# Shaping a nanobody against an AlpA family regulator

The starting design is a 122-residue nanobody that lays all three CDR loops, and some framework, against an AlpA family transcriptional regulator from Idiomarinaceae.

The target sequence: MYQEPSPENRSEILKRYNQTERMLRSCEVLDMLAVSRTSWWRYEQANLVPPARTLGGLKYWRLSSILYFIENMPASRSESCAA

The starting nanobody: QVQLAESGGGLVQAGGSLRLSCAASGRTSSFISEGWFRQAPGKERDFVAGILMVNGNTYYADSVKGRFTITRDNYKNTLYLQMDSLKPEDTAVYYCKGFRFDAGSGGAEIVWGQGTLVTVSS

Numbering runs sequentially along each chain, without an antibody scheme. CDR1 and CDR3 meet the target around its Tyr17, Gln19, Asp31 and Met32, while CDR2 reaches toward its Ile70 and Met73. In the framework, Phe47 covers the target's Ala34 to Ser36, and Asp62 forms a salt bridge with the target's Arg42.

All structures and binding effects here are computed and would need confirming by experiment. Each candidate changes the nanobody and is compared with the working design, the best one so far.

## CDR3 and CDR1

What does arginine in place of Gly106 do? The glycine's backbone hydrogen-bonds to the target's Gln19. The change is predicted to be tolerated, with no real gain, and is not kept. Arginine makes the same bond, which needs no particular side chain.

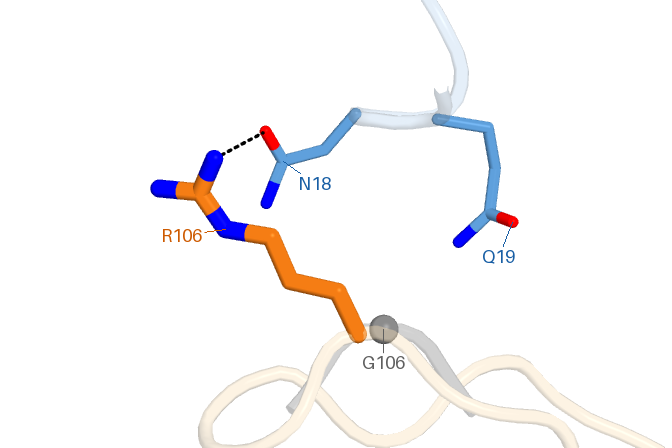
Arginine replacing Gly106 near the target's Asn18 and Gln19, with the old residue gray, the new one orange and the target's residues blue. Each close-up shows one of several predicted models, with close polar atoms joined by dashes; the text counts only contacts that most of the models share.

How about glycine in place of Ser33, isoleucine in place of Phe101 and phenylalanine in place of Ile110? Ser33 bonds to the target's Met32 backbone, Phe101 rests on its Tyr17, Gln19 and Met32, and Ile110 on its Asp31. The trio is predicted to be severely damaging, leaving no reliable binding mode. Losing the serine hydroxyl may matter, but two hydrophobic contacts are reshaped at the same time.

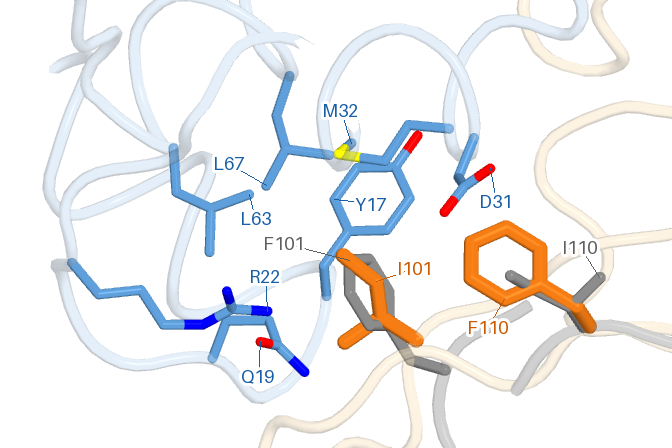
Isoleucine replacing Phe101 and phenylalanine replacing Ile110, overlaid on the earlier pose near the target's Tyr17, Gln19, Asp31 and Met32.

What follows from leucine in place of Ile32 and proline in place of Ala103? Ile32 leans on the target's Tyr17, and Ala103 grazes its Asn18. This pair is predicted to be advantageous and becomes the working design. Leu32 keeps Tyr17, Pro103 makes no lasting contact, and Phe101 trades the target's Met32 for its Leu67. Leucine may fit better, or proline may stiffen CDR3; their shares cannot be separated.

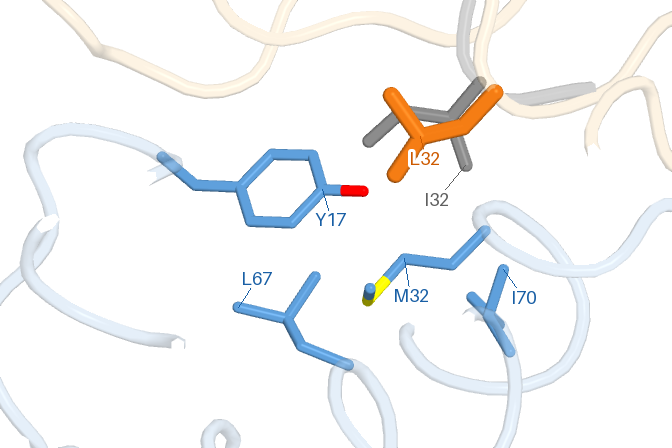
Leucine replacing Ile32 among the target's Tyr17, Met32, Leu67 and Ile70.

What about serine in place of Ala108, which only brushes the target's Arg22? The change is predicted to be strongly damaging, and the nanobody can no longer be placed with confidence. So faint a contact does not explain that result.

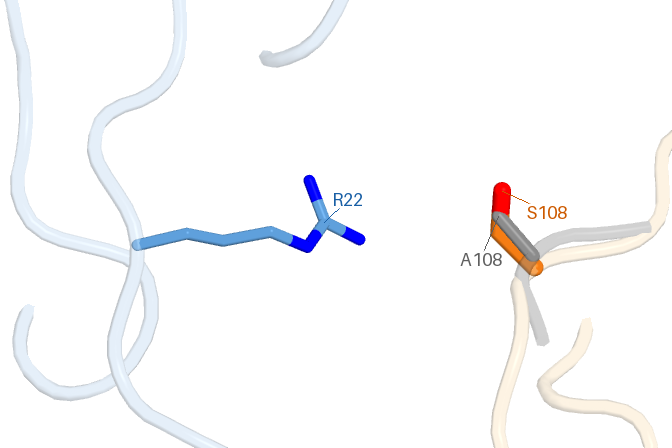
Serine replacing Ala108, overlaid on the earlier pose beside the target's Arg22.

## CDR2 and CDR3

How does the design respond to arginine in place of Asn57 and threonine in place of Ile110? Asn57 hydrogen-bonds to the target's backbone at Pro74 and Ser76, while Ile110 lies against its Asp31. The combination is predicted to be very damaging, with no dependable pose. A long, charged arginine may suit the asparagine's site poorly, though threonine could also contribute.

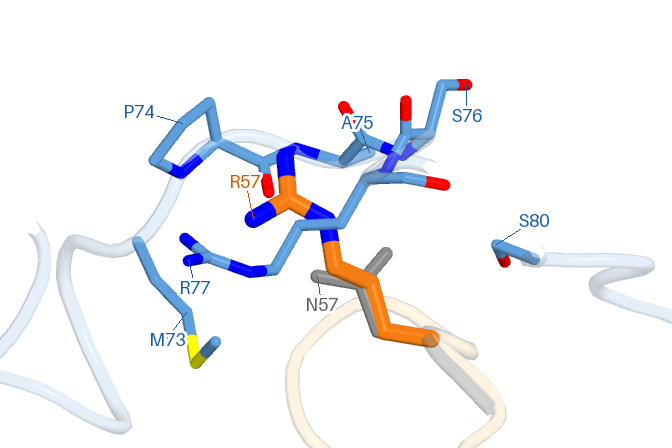
Arginine replacing Asn57, overlaid on the earlier pose along the target's Met73 to Arg77.

And proline in place of Leu52, which nestles against the target's Leu33 and Met73? This is predicted to be severely damaging, and no convincing complex emerges. Proline has less hydrophobic reach and lacks a backbone NH, so it probably both weakens the packing and distorts CDR2.

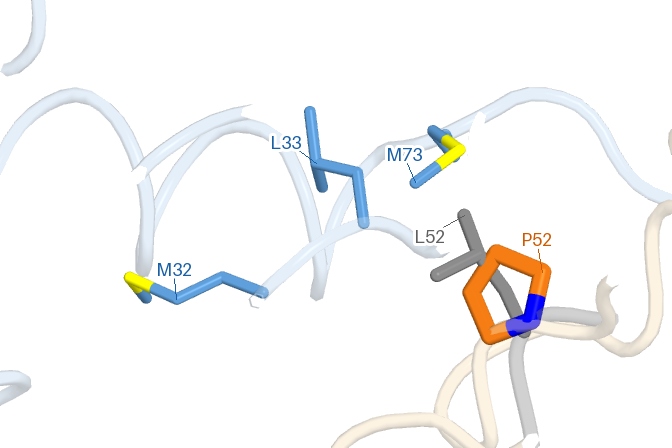
Proline replacing Leu52 near the target's Met32, Leu33 and Met73.

What comes of leucine in place of Asp102, arginine in place of Gly106 and serine in place of Ala108? Asp102 has no stable contact, Gly106 bonds to the target's Gln19, and Ala108 skims its Arg22. Together they are predicted to be advantageous, and all three carry forward.

Arg106 keeps the backbone bond and adds contact with the target's Thr20, while Ser105 gains a backbone bond to its Asn18. Leu52 loses the target's Met73, Leu102 has no steady partner, and Ser108 still skims Arg22. Neither the arginine nor the serine helps alone, which suggests the loop's shape depends on the combination.

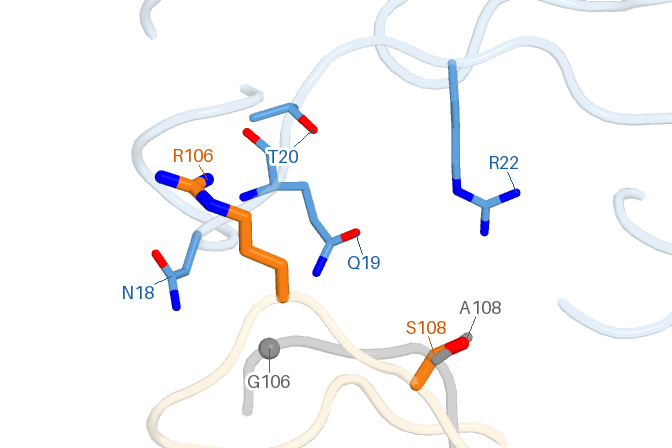
Arginine replacing Gly106 and serine replacing Ala108 near the target's Asn18, Gln19, Thr20 and Arg22.

Where do valine in place of Ile51 and aspartate in place of Asn57 lead? Ile51 lightly touches the target's Ala34, and Asn57 now just grazes its Met73 and Pro74. The pair is predicted to be damaging. Both new residues make only faint contacts, although Leu52 regains Met73. A charge beside methionine may be costly, or the smaller valine may support CDR2 less well.

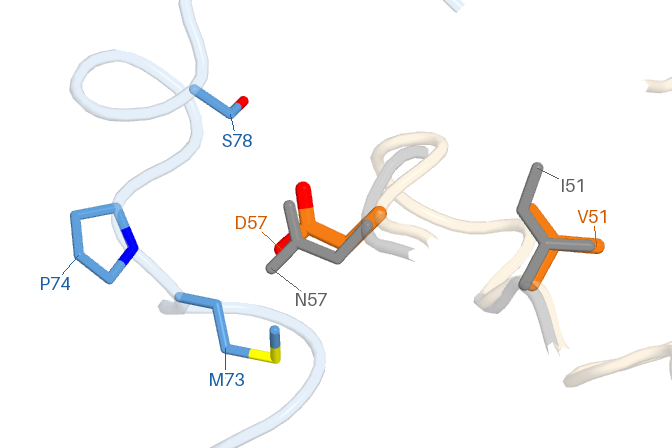
Aspartate replacing Asn57 and valine replacing Ile51, with the target's Met73, Pro74 and Ser78.

## Around the target's Ile70 and Met73

What happens with aspartate in place of Leu32 and threonine in place of Asn55? Leu32 now sits among the target's Tyr17, Met32 and Ile70, and Asn55 hovers by its Ile70 and Met73 to Ala75. The changes are predicted to be heavily damaging, leaving the pose uncertain. Burying a carboxylate among those hydrophobic groups is a plausible cause, though it is not tested alone.

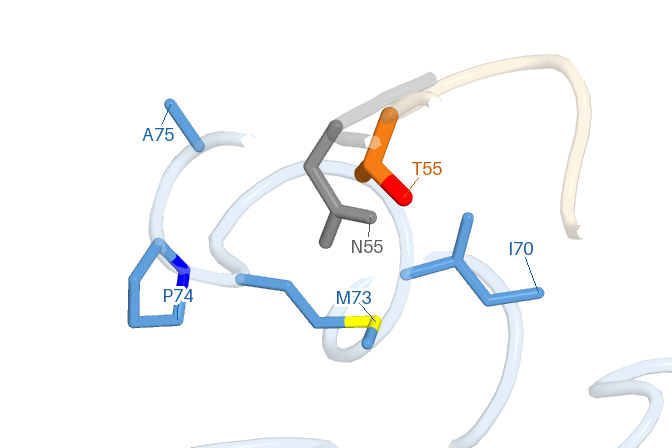
Threonine replacing Asn55 beside the target's Ile70, Met73, Pro74 and Ala75.

What is the effect of leucine in place of Val54 and isoleucine in place of Arg106? Val54 contacts the target's Ile70; Arg106 bonds to its Gln19 and rests on its Thr20. These are predicted to be tolerated but neutral, so the working design stands. Leu54 additionally reaches the target's Glu71, while Ile106 keeps Thr20 and loses the bond. Gains and losses may simply cancel.

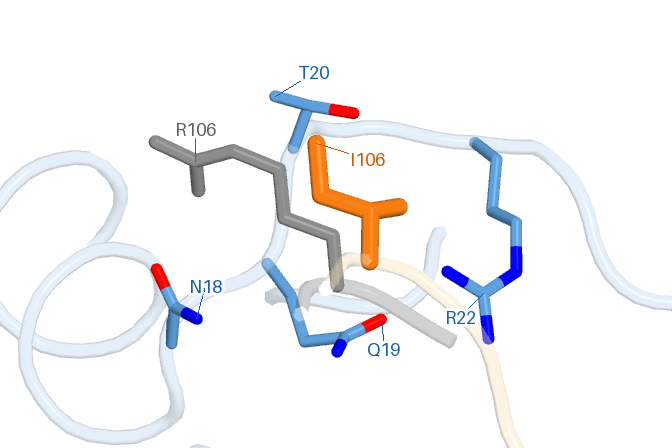
Isoleucine replacing Arg106 near the target's Asn18, Gln19, Thr20 and Arg22.

How do histidine in place of Asn55 and threonine in place of Ser105 fare? Asn55 lies loosely by the target's Ile70 and Met73, and Ser105's backbone bonds to its Asn18. The swap is predicted to be tolerated, without benefit, and is set aside. His55 hydrogen-bonds to the Ile70 backbone and lies against Met73, perhaps offset by Thr105 giving up the Asn18 bond.

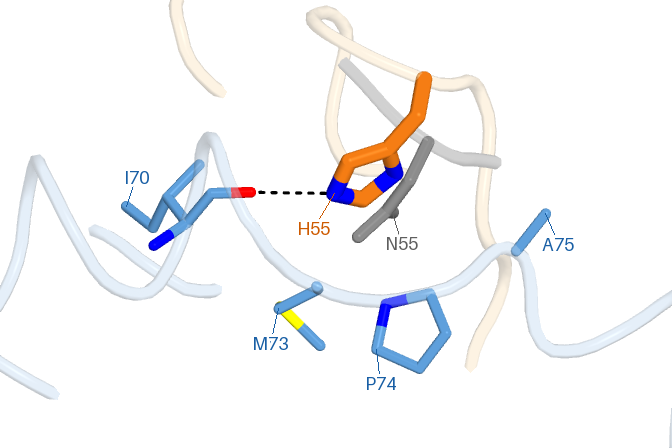
Histidine replacing Asn55 by the target's Ile70 and Met73 to Ala75.

What about valine in place of Leu32, phenylalanine in place of Asn55 and histidine in place of Lys97? Leu32 meets the target's Tyr17, Met32 and Ile70, Asn55 grazes its Ile70 and Met73, and Lys97 holds its Asp31 by a salt bridge and a hydrogen bond. The set is predicted to be severely damaging, with no trustworthy placement. Histidine, shorter and mostly uncharged, is unlikely to sustain the salt bridge, but the other changes may share the blame.

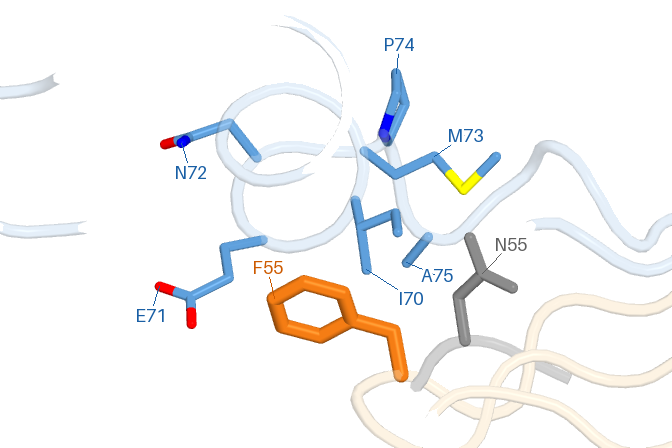
Phenylalanine replacing Asn55 along the target's Ile70 to Ala75.

What results from phenylalanine in place of Tyr59, glutamate in place of Ser105 and alanine in place of Ile110? Tyr59 contacts the target's Val35 and Tyr43, Ser105 its Asn18, and Ile110 its Asp31. The three are predicted to be tolerated, with no net effect, and are not adopted. Phe59 keeps Val35 and exchanges Tyr43 for the target's Met73 and Glu79. Glu105 just brushes the target's Thr20, and Ala110 loses steady contact, suggesting that Ile110's packing is dispensable here.

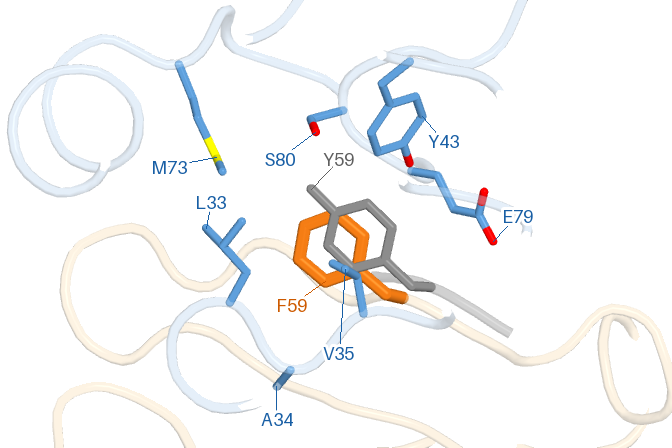
Phenylalanine replacing Tyr59 near the target's Val35, Tyr43, Met73 and Glu79.

## Around the target's Gln19 and Met32

How does the interface take asparagine in place of Phe101 and threonine in place of Gly107? Phe101 lies against the target's Tyr17, Gln19 and Leu67, and Gly107 passes close to its Gln19. The pair is predicted to be strongly damaging, and no settled pose is found. A polar amide likely suits this largely greasy site poorly, and replacing glycine may also strain the loop.

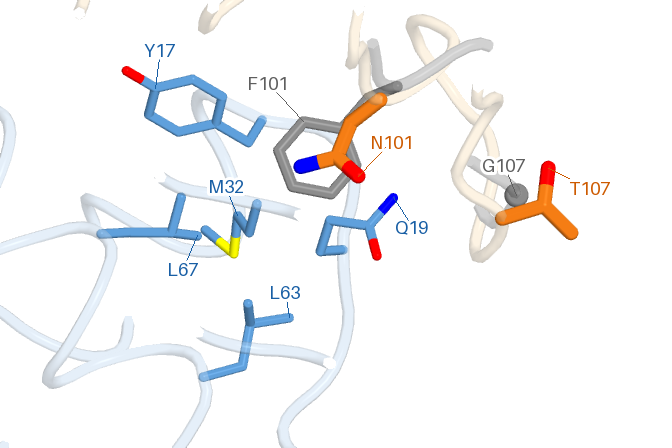
Asparagine replacing Phe101 and threonine replacing Gly107, overlaid on the earlier pose with the target's Tyr17, Gln19 and Leu67.

What do arginine in place of Ser33 and arginine in place of Ser108 bring? Ser33 bonds to the target's Met32 backbone and touches its Leu33, while Ser108 skims its Arg22. They are predicted to be very damaging, leaving the binding mode unresolved. Position 33 probably lacks room, and Arg108 could be repelled by Arg22.

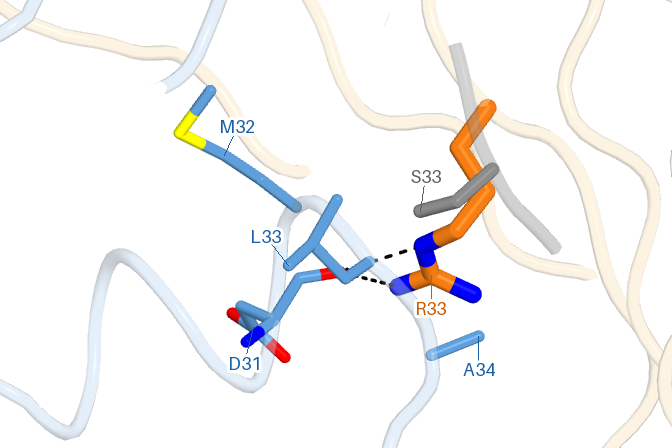
Arginine replacing Ser33 by the target's Asp31 to Ala34.

And leucine in place of Phe101, the ring resting on the target's Tyr17, Gln19 and Leu67? This change is predicted to be advantageous and joins the working design. Leu101 keeps Gln19 and Leu67 but lets go of Tyr17. Ser33 gains a bond to the target's Asp31 backbone as Lys97 loses one, Phe99 reaches the target's Glu28, and Leu52 recovers its Met73. Leu32 and Tyr59 lose the target's Tyr17 and Tyr43, respectively. A smaller hydrophobic group may let the whole interface settle differently.

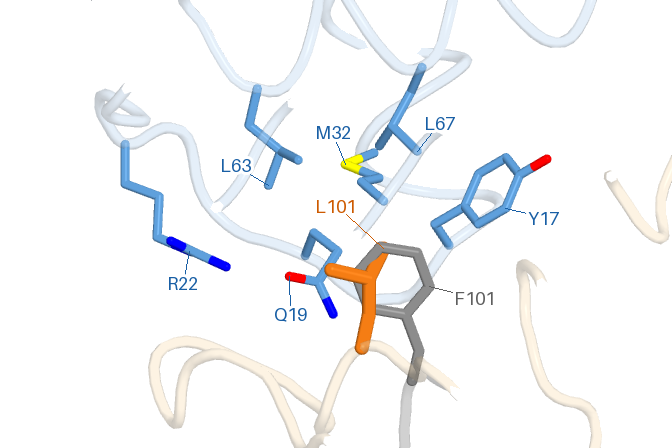
Leucine replacing Phe101 among the target's Tyr17, Gln19, Leu63 and Leu67.

## The edges of the interface

What happens with valine in place of Asn57 and leucine in place of Gly104? Asn57 bonds to the target's Pro74 backbone, and Gly104 pairs backbone to backbone with its Asn18. The two are predicted to be advantageous, and both are kept. Val57 lies against the target's Met73, and Leu104 extends the backbone pairing to its Thr20. Asn55 gains a bond to the target's Ile70 as Val54 loses touch with it, and Tyr59 recovers the target's Tyr43. Either hydrophobic packing or better backbone pairing could account for the gain.

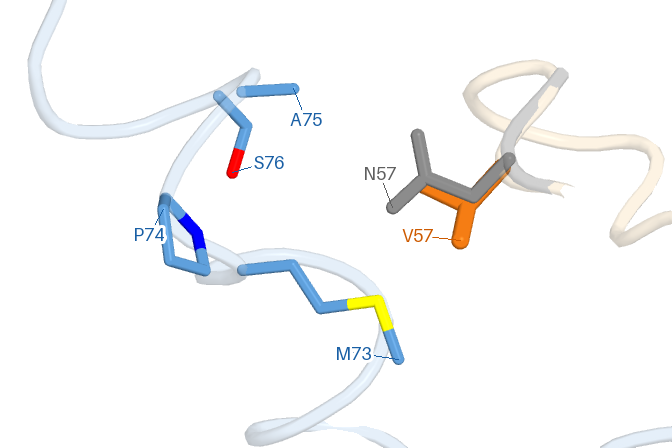
Valine replacing Asn57 beside the target's Met73 to Ser76.

How about arginine in place of Ser33, arginine in place of Asn55 and valine in place of Pro103? Ser33 bonds to the target's backbone at Asp31 and Met32, Asn55 does so at Ile70, and Pro103 grazes the target's Asn18 and Gln19. The set is predicted to be severely damaging, with no credible docking arrangement. Crowding at position 33 is again a suspect, though never isolated.

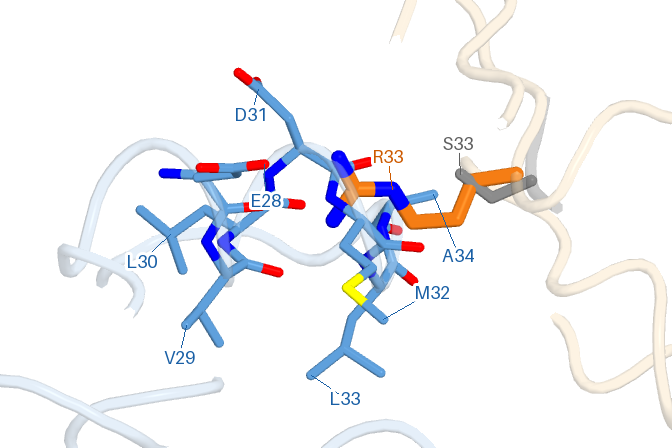
Arginine replacing Ser33, overlaid on the earlier pose along the target's Glu28 to Ala34.

What comes of isoleucine in place of Tyr59 and methionine in place of Gly107? Tyr59 spans the target's Val35 and Tyr43, and Gly107 brushes its Arg22. The pair is predicted to be strongly damaging. Ile59 retains only Val35, and Met107 still just brushes Arg22. Phe99 and Ser108 lose the target's Glu28, and Leu104 loses its bond to the target's Thr20. Phe59 also gives up Tyr43 without a net penalty, so the cause may be the missing ring or a CDR3 disturbed by losing its glycine.

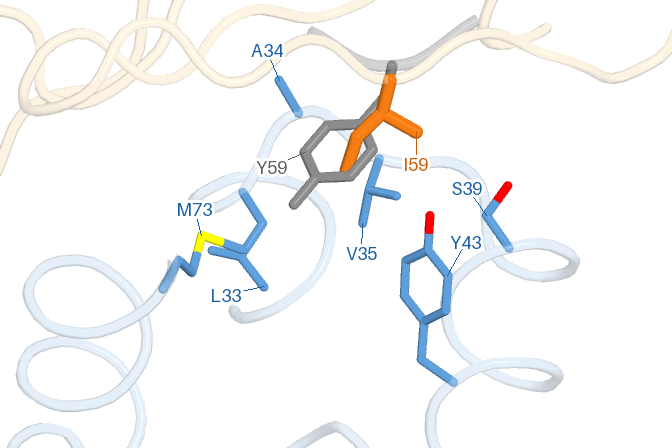
Isoleucine replacing Tyr59 near the target's Val35, Tyr43 and Met73.

## What this target asks of a binder

The best design overall carries Leu32, Val57, Leu101, Leu102, Pro103, Leu104, Arg106 and Ser108. It is predicted to be far better than the start, with a confidently modelled interface.

Its sequence: QVQLAESGGGLVQAGGSLRLSCAASGRTSSFLSEGWFRQAPGKERDFVAGILMVNGVTYYADSVKGRFTITRDNYKNTLYLQMDSLKPEDTAVYYCKGFRLLPLSRGSEIVWGQGTLVTVSS

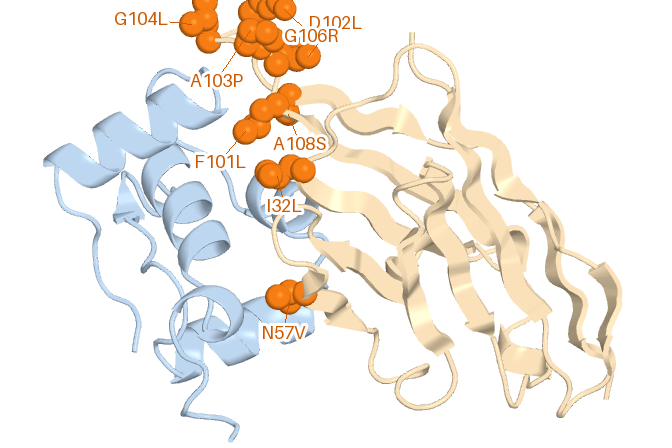
The whole final complex, with the target pale blue, the nanobody pale orange and side chains that differ from the start as orange spheres.

The predictions favor moderately sized hydrophobic side chains at the main packing sites: Leu32 on the target's Met32, Leu52 on its Leu33, Ile70 and Met73, Val57 on its Met73, and Leu101 on its Gln19, Leu63 and Leu67. The rings of Phe47 and Tyr59 cover the target's Val35 region, and Phe99 lies across its Glu28, Asp31 and Met32.

The modelled polar anchors are a small Ser33 against the target's backbone, Lys97 paired with its Asp31, and Asp62 paired with its Arg42. CDR3 adds backbone bonds to the target's Asn18 to Thr20, and Ser108 bonds to its Glu28.

The predictions argue against proline at binder position 52. More tentatively, since these changes come in groups, they discourage charge at 32 or 57, arginine at 33, a polar residue at 101, and replacing Lys97 or Gly107. They also favor judging CDR3 changes together, because one that is damaging alone can belong to an advantageous set.